Shaping a minibinder against cofilin

The target is a fungal cofilin, a small protein that binds and severs actin filaments.

Target sequence: MSVRALSSLSTKVSIHPDCITAYNELRLGRGKTKFIIFKIADNRREIVVDEASGEPDYEVFREKLENAKDSKGAPAPRYAVYDVEFELEGGEGKRNKIVFISWVPNETPTFWSMLYATSRQTLKNAINPHTSIHADDKAELEWKYVLAEASGHKATK

The binder is a 92-residue minibinder with this starting sequence: GKKYYLEAIQLLMTLDNGNKIYADRFVDENGEGVWTLLVLRDKDGKPIKLIPYEIDLDLTEEELKAELKRLAAEPPDEEELEEAKEKYVGFN

Backbone model:
């Protein structure tokens, strides 16, 4: 019986300190940062900030994420966090939940798909998001899907 | 035994015969233990075999795909496959 069903190689991918700085601004900054997009650098060795933004419109974030390109102009994978704000059922007020998204479009080359799959936990452990979504299709990035996942299906809007 | 629960499925490549290699992510009940299995599945999603994964991060795309194709063509370990079906909830 094999004990080597899988061993992750993701421990060799480090996290650039800017990722933690940006995340803390999102988590603690009272809305100054609404989303962060991360990428694994071309050197294959570290996760870096691609973009951090205070833009409140989810559709701007979604467009940036799903249109991410590599250096050759092809669709590229990304990680992201978005600070989802929603209202609870029953008039209990608003909540904020940080959603982690792993965006790996189906066109992604096998090497990068594998590298993103194996590095995902390294970043998640460092930021400890409220919930996680893996998306390879644009429908999984639509606001209503993301809102439902973030709120545990308890949001009114 | 200890069980692990499917959290995410990620397509890595489609082979010429239509079979697909996935990275399936499993977590224990506490969310602490994480395993990523490389699973060859048929076009209907049925698991065919586990693929051992020990690759060099410096491989080219072509070298990686060739290695995965070679490993996918090796005969399945039926005992390993049956153990996975019991240990990994959602494996099928």
């Amino acid at each position: 019986m094999s004990v080597r069903a899988l061993s992750s190689l993701s421990t060799k991918v480090s996290i650039h300190p800017d990722c933690i700085t940006a995340y803390n601004e999102l988590r603690l900054g009272r809305g100054k940062t609404k989303f962060i997009i991360f990428k694994i650098a071309d050197n294959r060795r570290e996760i870096v900030v691609d973009e951090a933004s205070g833009e409140p419109d989810y559709e701007v974030f979604r467009e940036k994420l799903e249109n991410a390109k590599d250096s050759k102009g092809a669709p590229a994978p990304r990680y992201a966090v978005y600070d989802v704000e929603f209202e609870l059922e029953g008039g209990e007020g608003k909540r904020n939940k940080i959603v982690f998204i792993s965006w790996v479009p189906n066109e992604t080359p096998t090497f990068w798909s594998m590298l993103y799959a194996t590095s995902r936990q390294t970043l998640k452990n460092a930021i400890n998001p409220h919930t996680s979504i893996h998306a390879d299709d644009k429908a999984e990035l639509e606001w209503k899907y993301v809102l439902a996942e973030a709120s545990g299906h308890k949001a009114t809007k | 035994g200890k069980k692990y629960y499917l959290e995410a499925i990620q397509l890595l490549m489609t082979l010429d015969n239509g079979n697909k290699i996935y990275a399936d992510r499993f977590v224990d009940e506490n969310g602490e233990g994480v395993w990523t299995l490389l699973v060859l599945r048929d076009k209907d999603g049925k698991p065919i075999k586990l693929i051992p994964y020990e690759i060099d991060l410096d491989l080219t795309e072509e070298e990686l795909k060739a290695e995965l194709k070679r490993l996918a063509a090796e005969p399945p370990d039926e005992e390993e496959l049956e153990e996975a079906k019991e240990k990994y909830v959602g494996f099928n």

The site centers on cofilin's helical stretch from Thr110 to Lys124, which includes nonpolar Phe111 and Met114 and positively charged Arg120. Around it lie cofilin's N-terminal tail, a loop carrying Arg44 and Arg45, and strand residues Val104 and His134.

Every structure here, and every verdict on whether binding rises, falls or holds, is computed rather than measured. Each candidate is compared with its parent, the best design so far. Residues belong to the binder unless assigned to cofilin or the target.

In the starting design, strand residue Arg25 rests against target Arg120 and hydrogen-bonds to target Gln121. Glu61, in the first helix, touches cofilin's Pro109 and hydrogen-bonds to its backbone at Thr110 and Phe111. Does Arg25Thr/Glu61Leu undermine what the parent does well? Yes, predicted binding falls sharply. Thr25 hydrogen-bonds to target Arg120, while Leu61 keeps some packing but cannot make the backbone bonds. Their loss is a plausible cause, though neither change is tested alone.

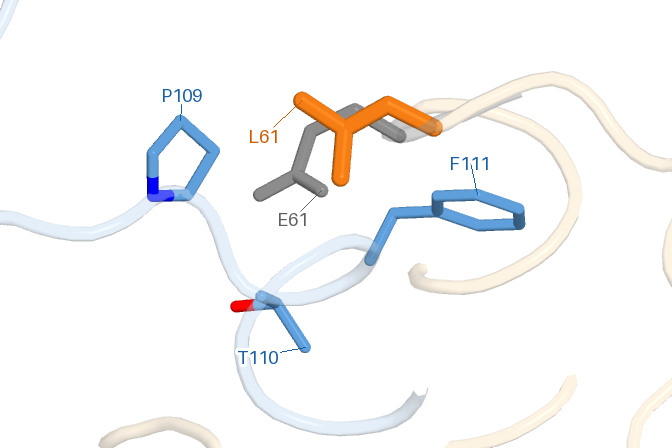
Glu61Leu beside target Pro109, Thr110 and Phe111, with the old side chain gray, the new one orange and target residues blue. These views use one predicted model apiece and draw its polar contacts as dashes; some don't hold up in repeat predictions, and the text doesn't count them.

Gln10, on the first strand, lies against cofilin's Val104, Ala117 and His134 and hydrogen-bonds to its Ser113 backbone. Helical Leu64 covers target Thr110, Phe111 and Met114. Is Gln10Arg/Leu64Arg worth synthesizing for tighter binding? No, it is predicted to bind far worse. No reliable bound arrangement emerges, so the new contacts are unknown. Long, charged side chains may fit poorly in these closely packed places.

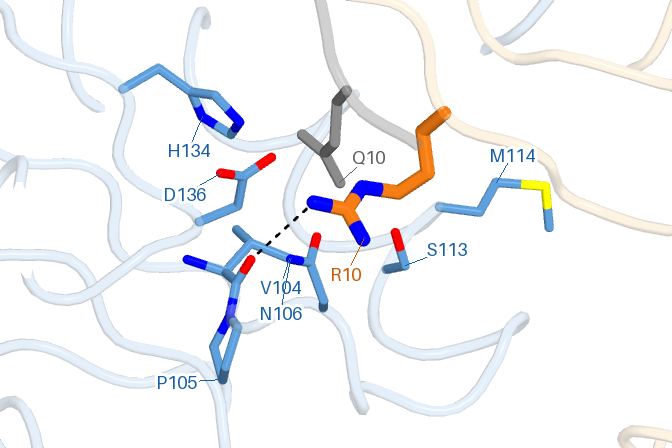
Gln10Arg among target residues including Val104, Ser113 and His134.

Arg25 sits near the like charges of target Arg120 and Lys124, and loop residue Ile55 touches target Met114. Is the binder improved by Arg25Phe/Ile55Leu? It appears so: predicted binding improves, and this candidate becomes the parent. Phe25 lies against target Ala117 and Arg120, Leu55 reaches target Phe111, Met114 and Leu115, and Glu7 gains a salt bridge to target Arg120. Relief of charge repulsion and broader nonpolar packing may both contribute.

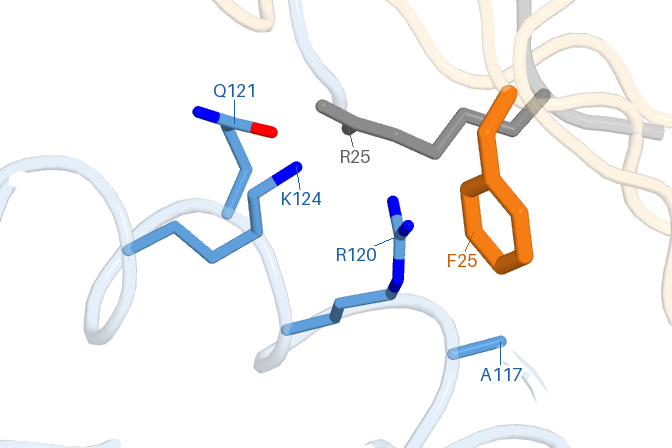
Arg25Phe beside target Ala117, Arg120, Gln121 and Lys124.

Loop residue Asp58 forms a salt bridge with target Arg45, while Leu64 covers target Thr110, Phe111 and Met114. Does Asp58Val/Leu64Gln undermine the parent's hold? Yes, severely, according to the prediction. Val58 makes no lasting contact, Gln64 keeps only target Phe111 and Met114, and Leu59 loses its backbone hydrogen bond to target Arg44. The likely costs are a loosened loop and a polar amide against a greasy surface.

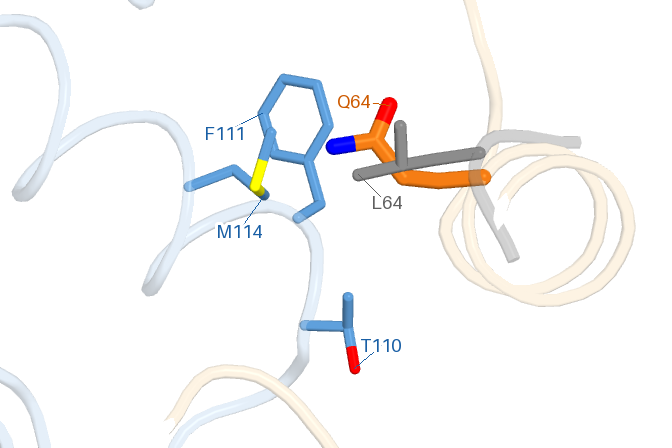
Leu64Gln beside target Thr110, Phe111 and Met114.

Glu7, on the first strand, pairs with target Arg120 and Lys124, whereas loop residue Pro52 has no regular partner on cofilin. Is Glu7Ala/Pro52Asn worth making for tighter binding? Probably not; predicted binding is about unchanged. Ala7 loses both salt bridges, and Asn52 only grazes target Ala5. The bridges may be worth little, as is common where water competes for surface charges.

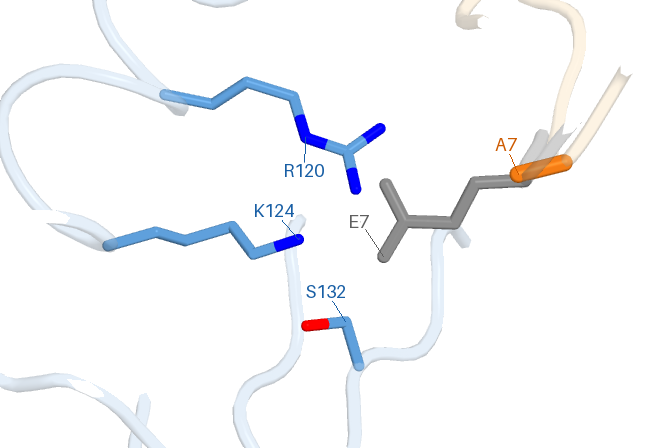
Glu7Ala beside target Arg120, Lys124 and Ser132.

Loop residue Tyr53 leans on target Met114, and Glu61 holds cofilin's backbone at Thr110 and Phe111. Is the binder improved by Tyr53Trp/Glu61Thr? It appears not; modelled binding worsens greatly. Trp53 still meets target Met114, but the short Thr61 hardly reaches cofilin. The missing backbone bonds are again suspect, although tryptophan's bulk could also matter.

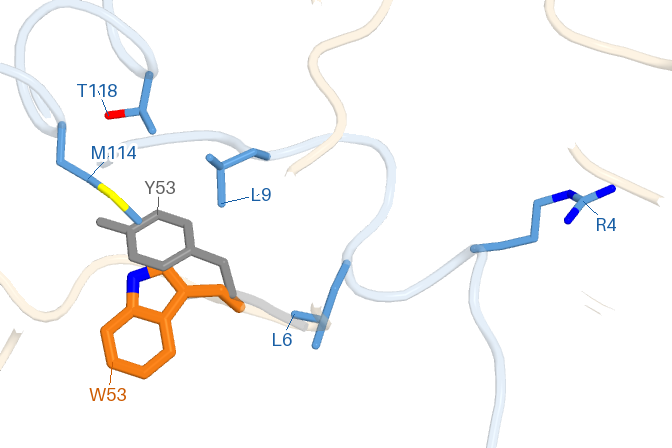
Tyr53Trp among target residues including Leu6, Leu9 and Met114.

Strand residue Leu12 touches target Ser113 and Met114, and its backbone bonds to target Thr110. Loop residue Leu59 makes a backbone bond to target Arg44. Does Leu12Val/Leu59Ile undermine the parent's strengths? No, it is predicted to build on them, and both changes are carried forward. Both backbone bonds survive, Val12 still touches target Met114, and Ile59 adds packing against target Phe111. Gln10 and the Leu11 backbone gain hydrogen bonds to target Ser113, and Trp35 meets target Ala5. Perhaps the smaller, strand-favoring valine lets its strand settle closer while isoleucine extends the nonpolar contact.

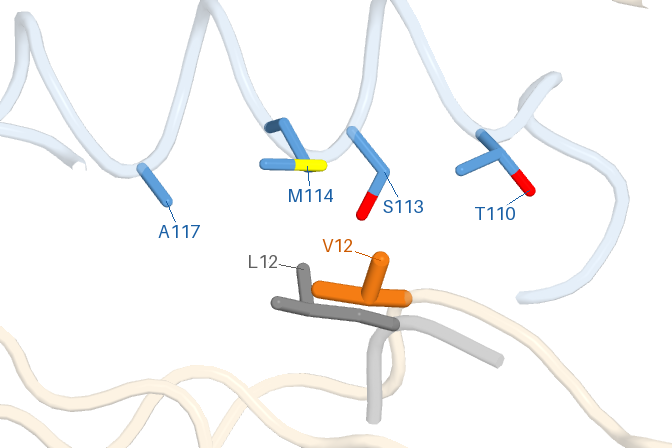
Leu12Val beside target Thr110, Ser113, Met114 and Ala117.

Leu55 nestles against target Phe111, Met114 and Leu115, while Glu83, in the second helix, brushes cofilin's first three residues. Would Leu55Tyr/Glu83Thr be worth synthesizing for a tighter grip? No, it is expected to bind worse. Tyr55 hydrogen-bonds to cofilin's backbone at Phe111 and Leu115 but gives up packing against the former, and Thr83 rests on target Met1. The new bonds may not repay the loss of leucine's compact fit.

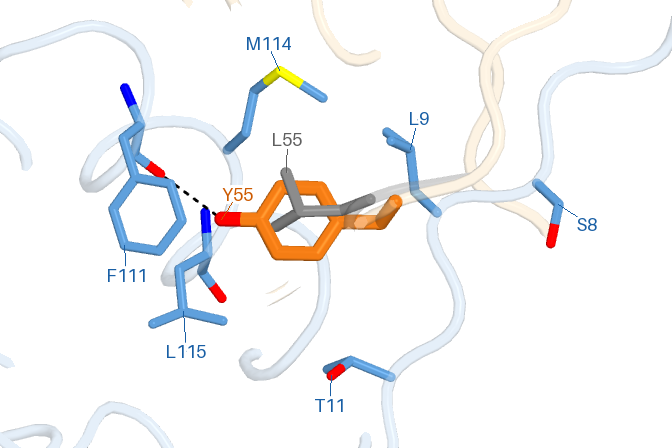
Leu55Tyr among target residues including Phe111, Met114 and Leu115.

Glu61 bonds to cofilin's backbone at Thr110 and Phe111, and Lys65, a helical turn away, touches target Thr110. Is the binder improved by Glu61Lys/Lys65Arg? It appears not; predicted binding weakens. Arg65 hydrogen-bonds to target Thr110, and Met13 and Leu57 gain packing, but Lys61 only skims target Phe111 and Trp112. Backbone NH groups at the start of a helix favor an acceptor such as glutamate, a role lysine cannot fill, which may explain the decline.

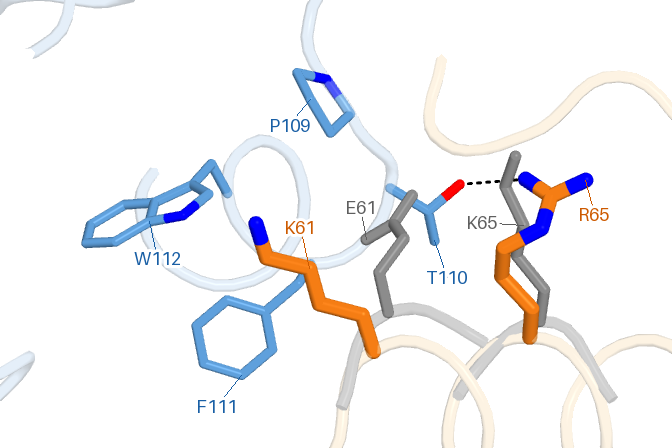
Glu61Lys/Lys65Arg beside target Pro109, Thr110, Phe111 and Trp112.

Strand residue Leu11 touches target Asn106 and bonds through its backbone to target Ser113. Helical Leu68 just reaches target Thr110 and Met114. Does Leu11Lys/Leu68Phe undermine the interface? No, it keeps pace in the prediction, and the parent stays. Lys11 retains the backbone bond and hydrogen-bonds to target Asn106, while Phe68 settles against target Thr110 and Met114. The contacts do not explain why this fuller packing brings no gain.

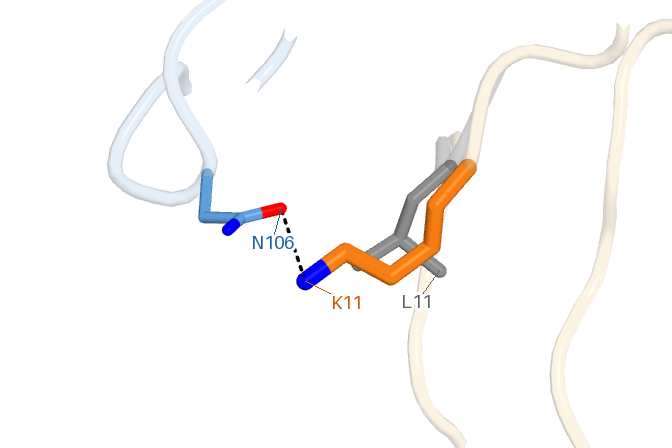
Leu11Lys beside target Asn106.

In the binder's loops, Gly33 grazes target Gln121 and Tyr53 rests on target Met114. Is Gly33Asp/Tyr53Phe worth making for higher affinity? Probably not; computed binding looks much the same. Asp33 finds no steady partner, Val34 gains contact with target Gln121, and Phe53 keeps target Met114. This suggests that the tyrosine hydroxyl is dispensable.

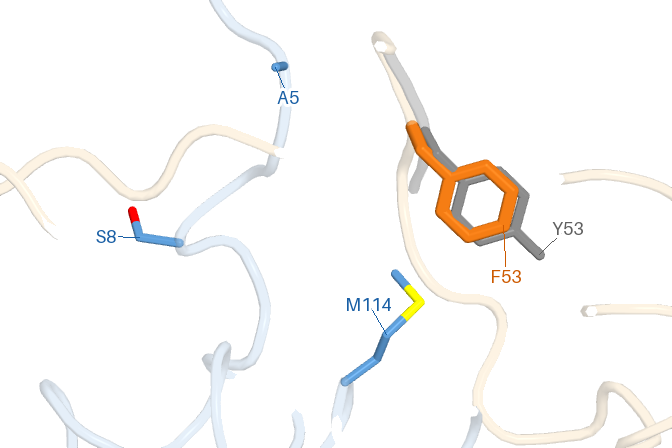
Tyr53Phe beside target Ala5, Ser8 and Met114.

Strand residue Ile51 and loop residue Glu54 lightly touch cofilin's tail, at its Leu6 and Ser8 respectively. Is the binder improved by Ile51His/Glu54His? It appears not; predicted binding drops steeply. His51 has no stable contact, His54 meets target Ser10, and the binder shifts on cofilin. Gln10 and Leu11 lose hydrogen bonds to target Ser113, and Phe25 leaves target Arg120. Changes at the rim seem able to disturb the center, though which one does so is unclear.

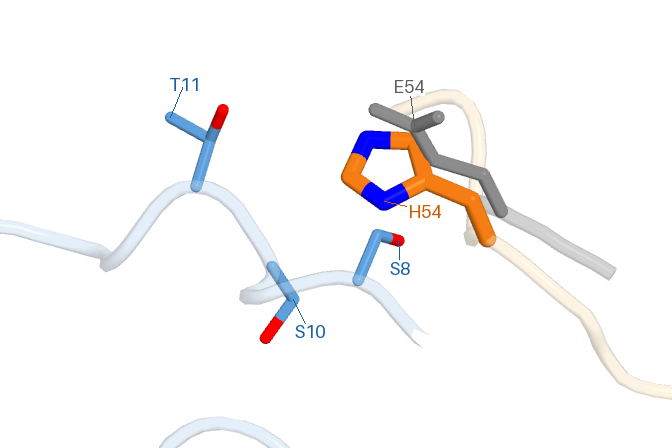
Glu54His beside target Ser8, Ser10 and Thr11.

Glu54 and Glu83 make only glancing contact with cofilin, at its Ser8 and its first three residues. Does Glu54Gln/Glu83Lys undermine the parent's binding? No, it is predicted to stay about level, and the parent is retained. Neither new side chain holds on to the target, and Trp35 and Leu37 lose touch with target Ala5. These tail contacts apparently contribute little.

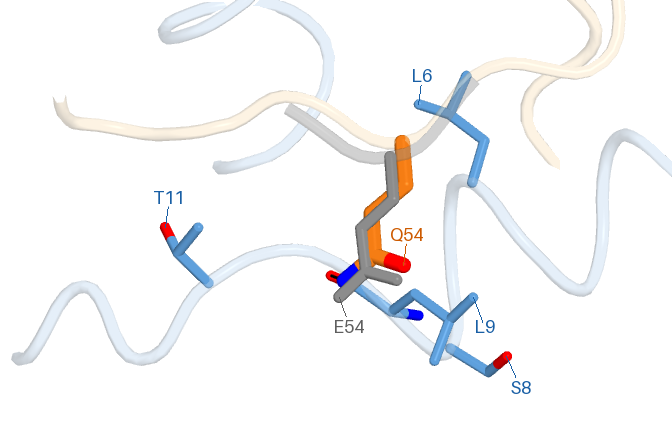
Glu54Gln beside target Leu6, Ser8, Leu9 and Thr11.

Leu38, on the third strand, presses against target Met114, while Glu54 skims target Ser8. Is Leu38Pro/Glu54Asp worth synthesizing for tighter binding? No, its predicted binding is far worse. The binder cannot be placed with confidence, so contacts offer no explanation. Proline lacks a backbone NH and often disrupts strands, making it the likelier culprit, but the aspartate is not cleared.

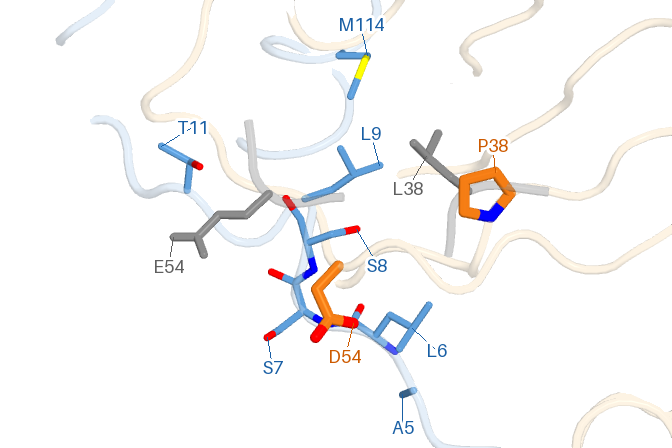
Leu38Pro/Glu54Asp laid onto the parent's pose, with target residues including Ser8 and Met114.

Strand residue Leu37 touches target Ala5, and Glu61 bonds to cofilin's backbone at Thr110 and Phe111. Is the binder improved by Leu37Arg/Glu61Arg? It appears not; computed binding worsens. Arg37 merely brushes target Met1, and Arg61 scarcely meets target Pro109, Phe111 and Trp112. Met13 gains contact with target Thr110 as Lys65 loses it. Losing glutamate's hydrogen bonds is once more a reasonable explanation, with a possible contribution from Arg37.

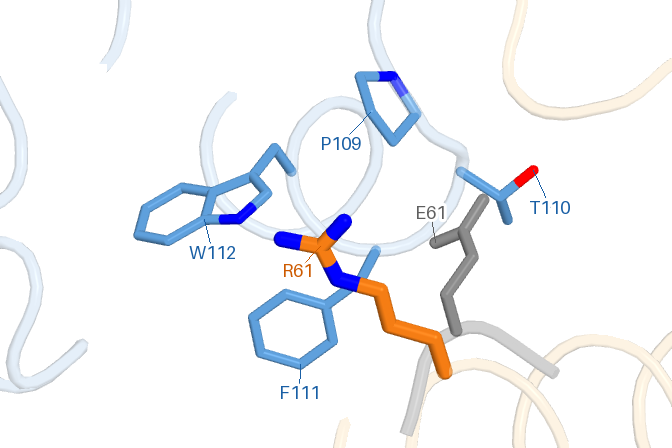
Glu61Arg beside target Pro109, Thr110, Phe111 and Trp112.

The best design overall carries Leu12Val/Arg25Phe/Ile55Leu/Leu59Ile. It is predicted to bind far better than the start, with a confidently modelled interface.

Final sequence: GKKYYLEAIQLVMTLDNGNKIYADFFVDENGEGVWTLLVLRDKDGKPIKLIPYELDLDITEEELKAELKRLAAEPPDEEELEEAKEKYVGFN

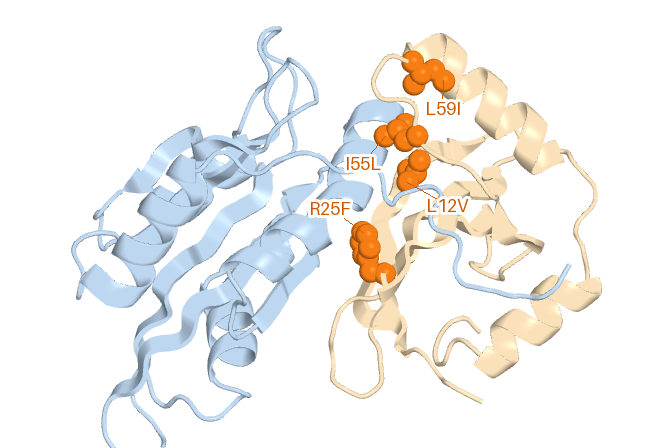
The final complex, with cofilin pale blue, the binder pale orange and side chains that differ from the start as orange spheres.

Since changes always come in pairs, lessons about single positions are inferences. The predictions favor nonpolar cover over cofilin's Phe111, Met114 and Leu115, supplied by the binder's Val12, Leu38, Leu55, Ile59 and Leu64, with tyrosine or phenylalanine at position 53. Beside target Ala117 and Arg120, they favor an uncharged ring at binder position 25.

They also favor well-placed polar links: Glu61 accepting hydrogen bonds from the target's helix backbone, Gln10 and the Leu11 backbone meeting target Ser113, and the Asp58 loop holding target Arg44 and Arg45. Binder positions 7 and 83 look more forgiving. Designs fare worse when they replace Glu61, put polar or charged side chains at position 64, enlarge Leu55 to tyrosine, place proline in the third strand, or carry histidines at both 51 and 54. Overall, the predictions favor a snug nonpolar center with the surrounding backbone hydrogen bonds intact.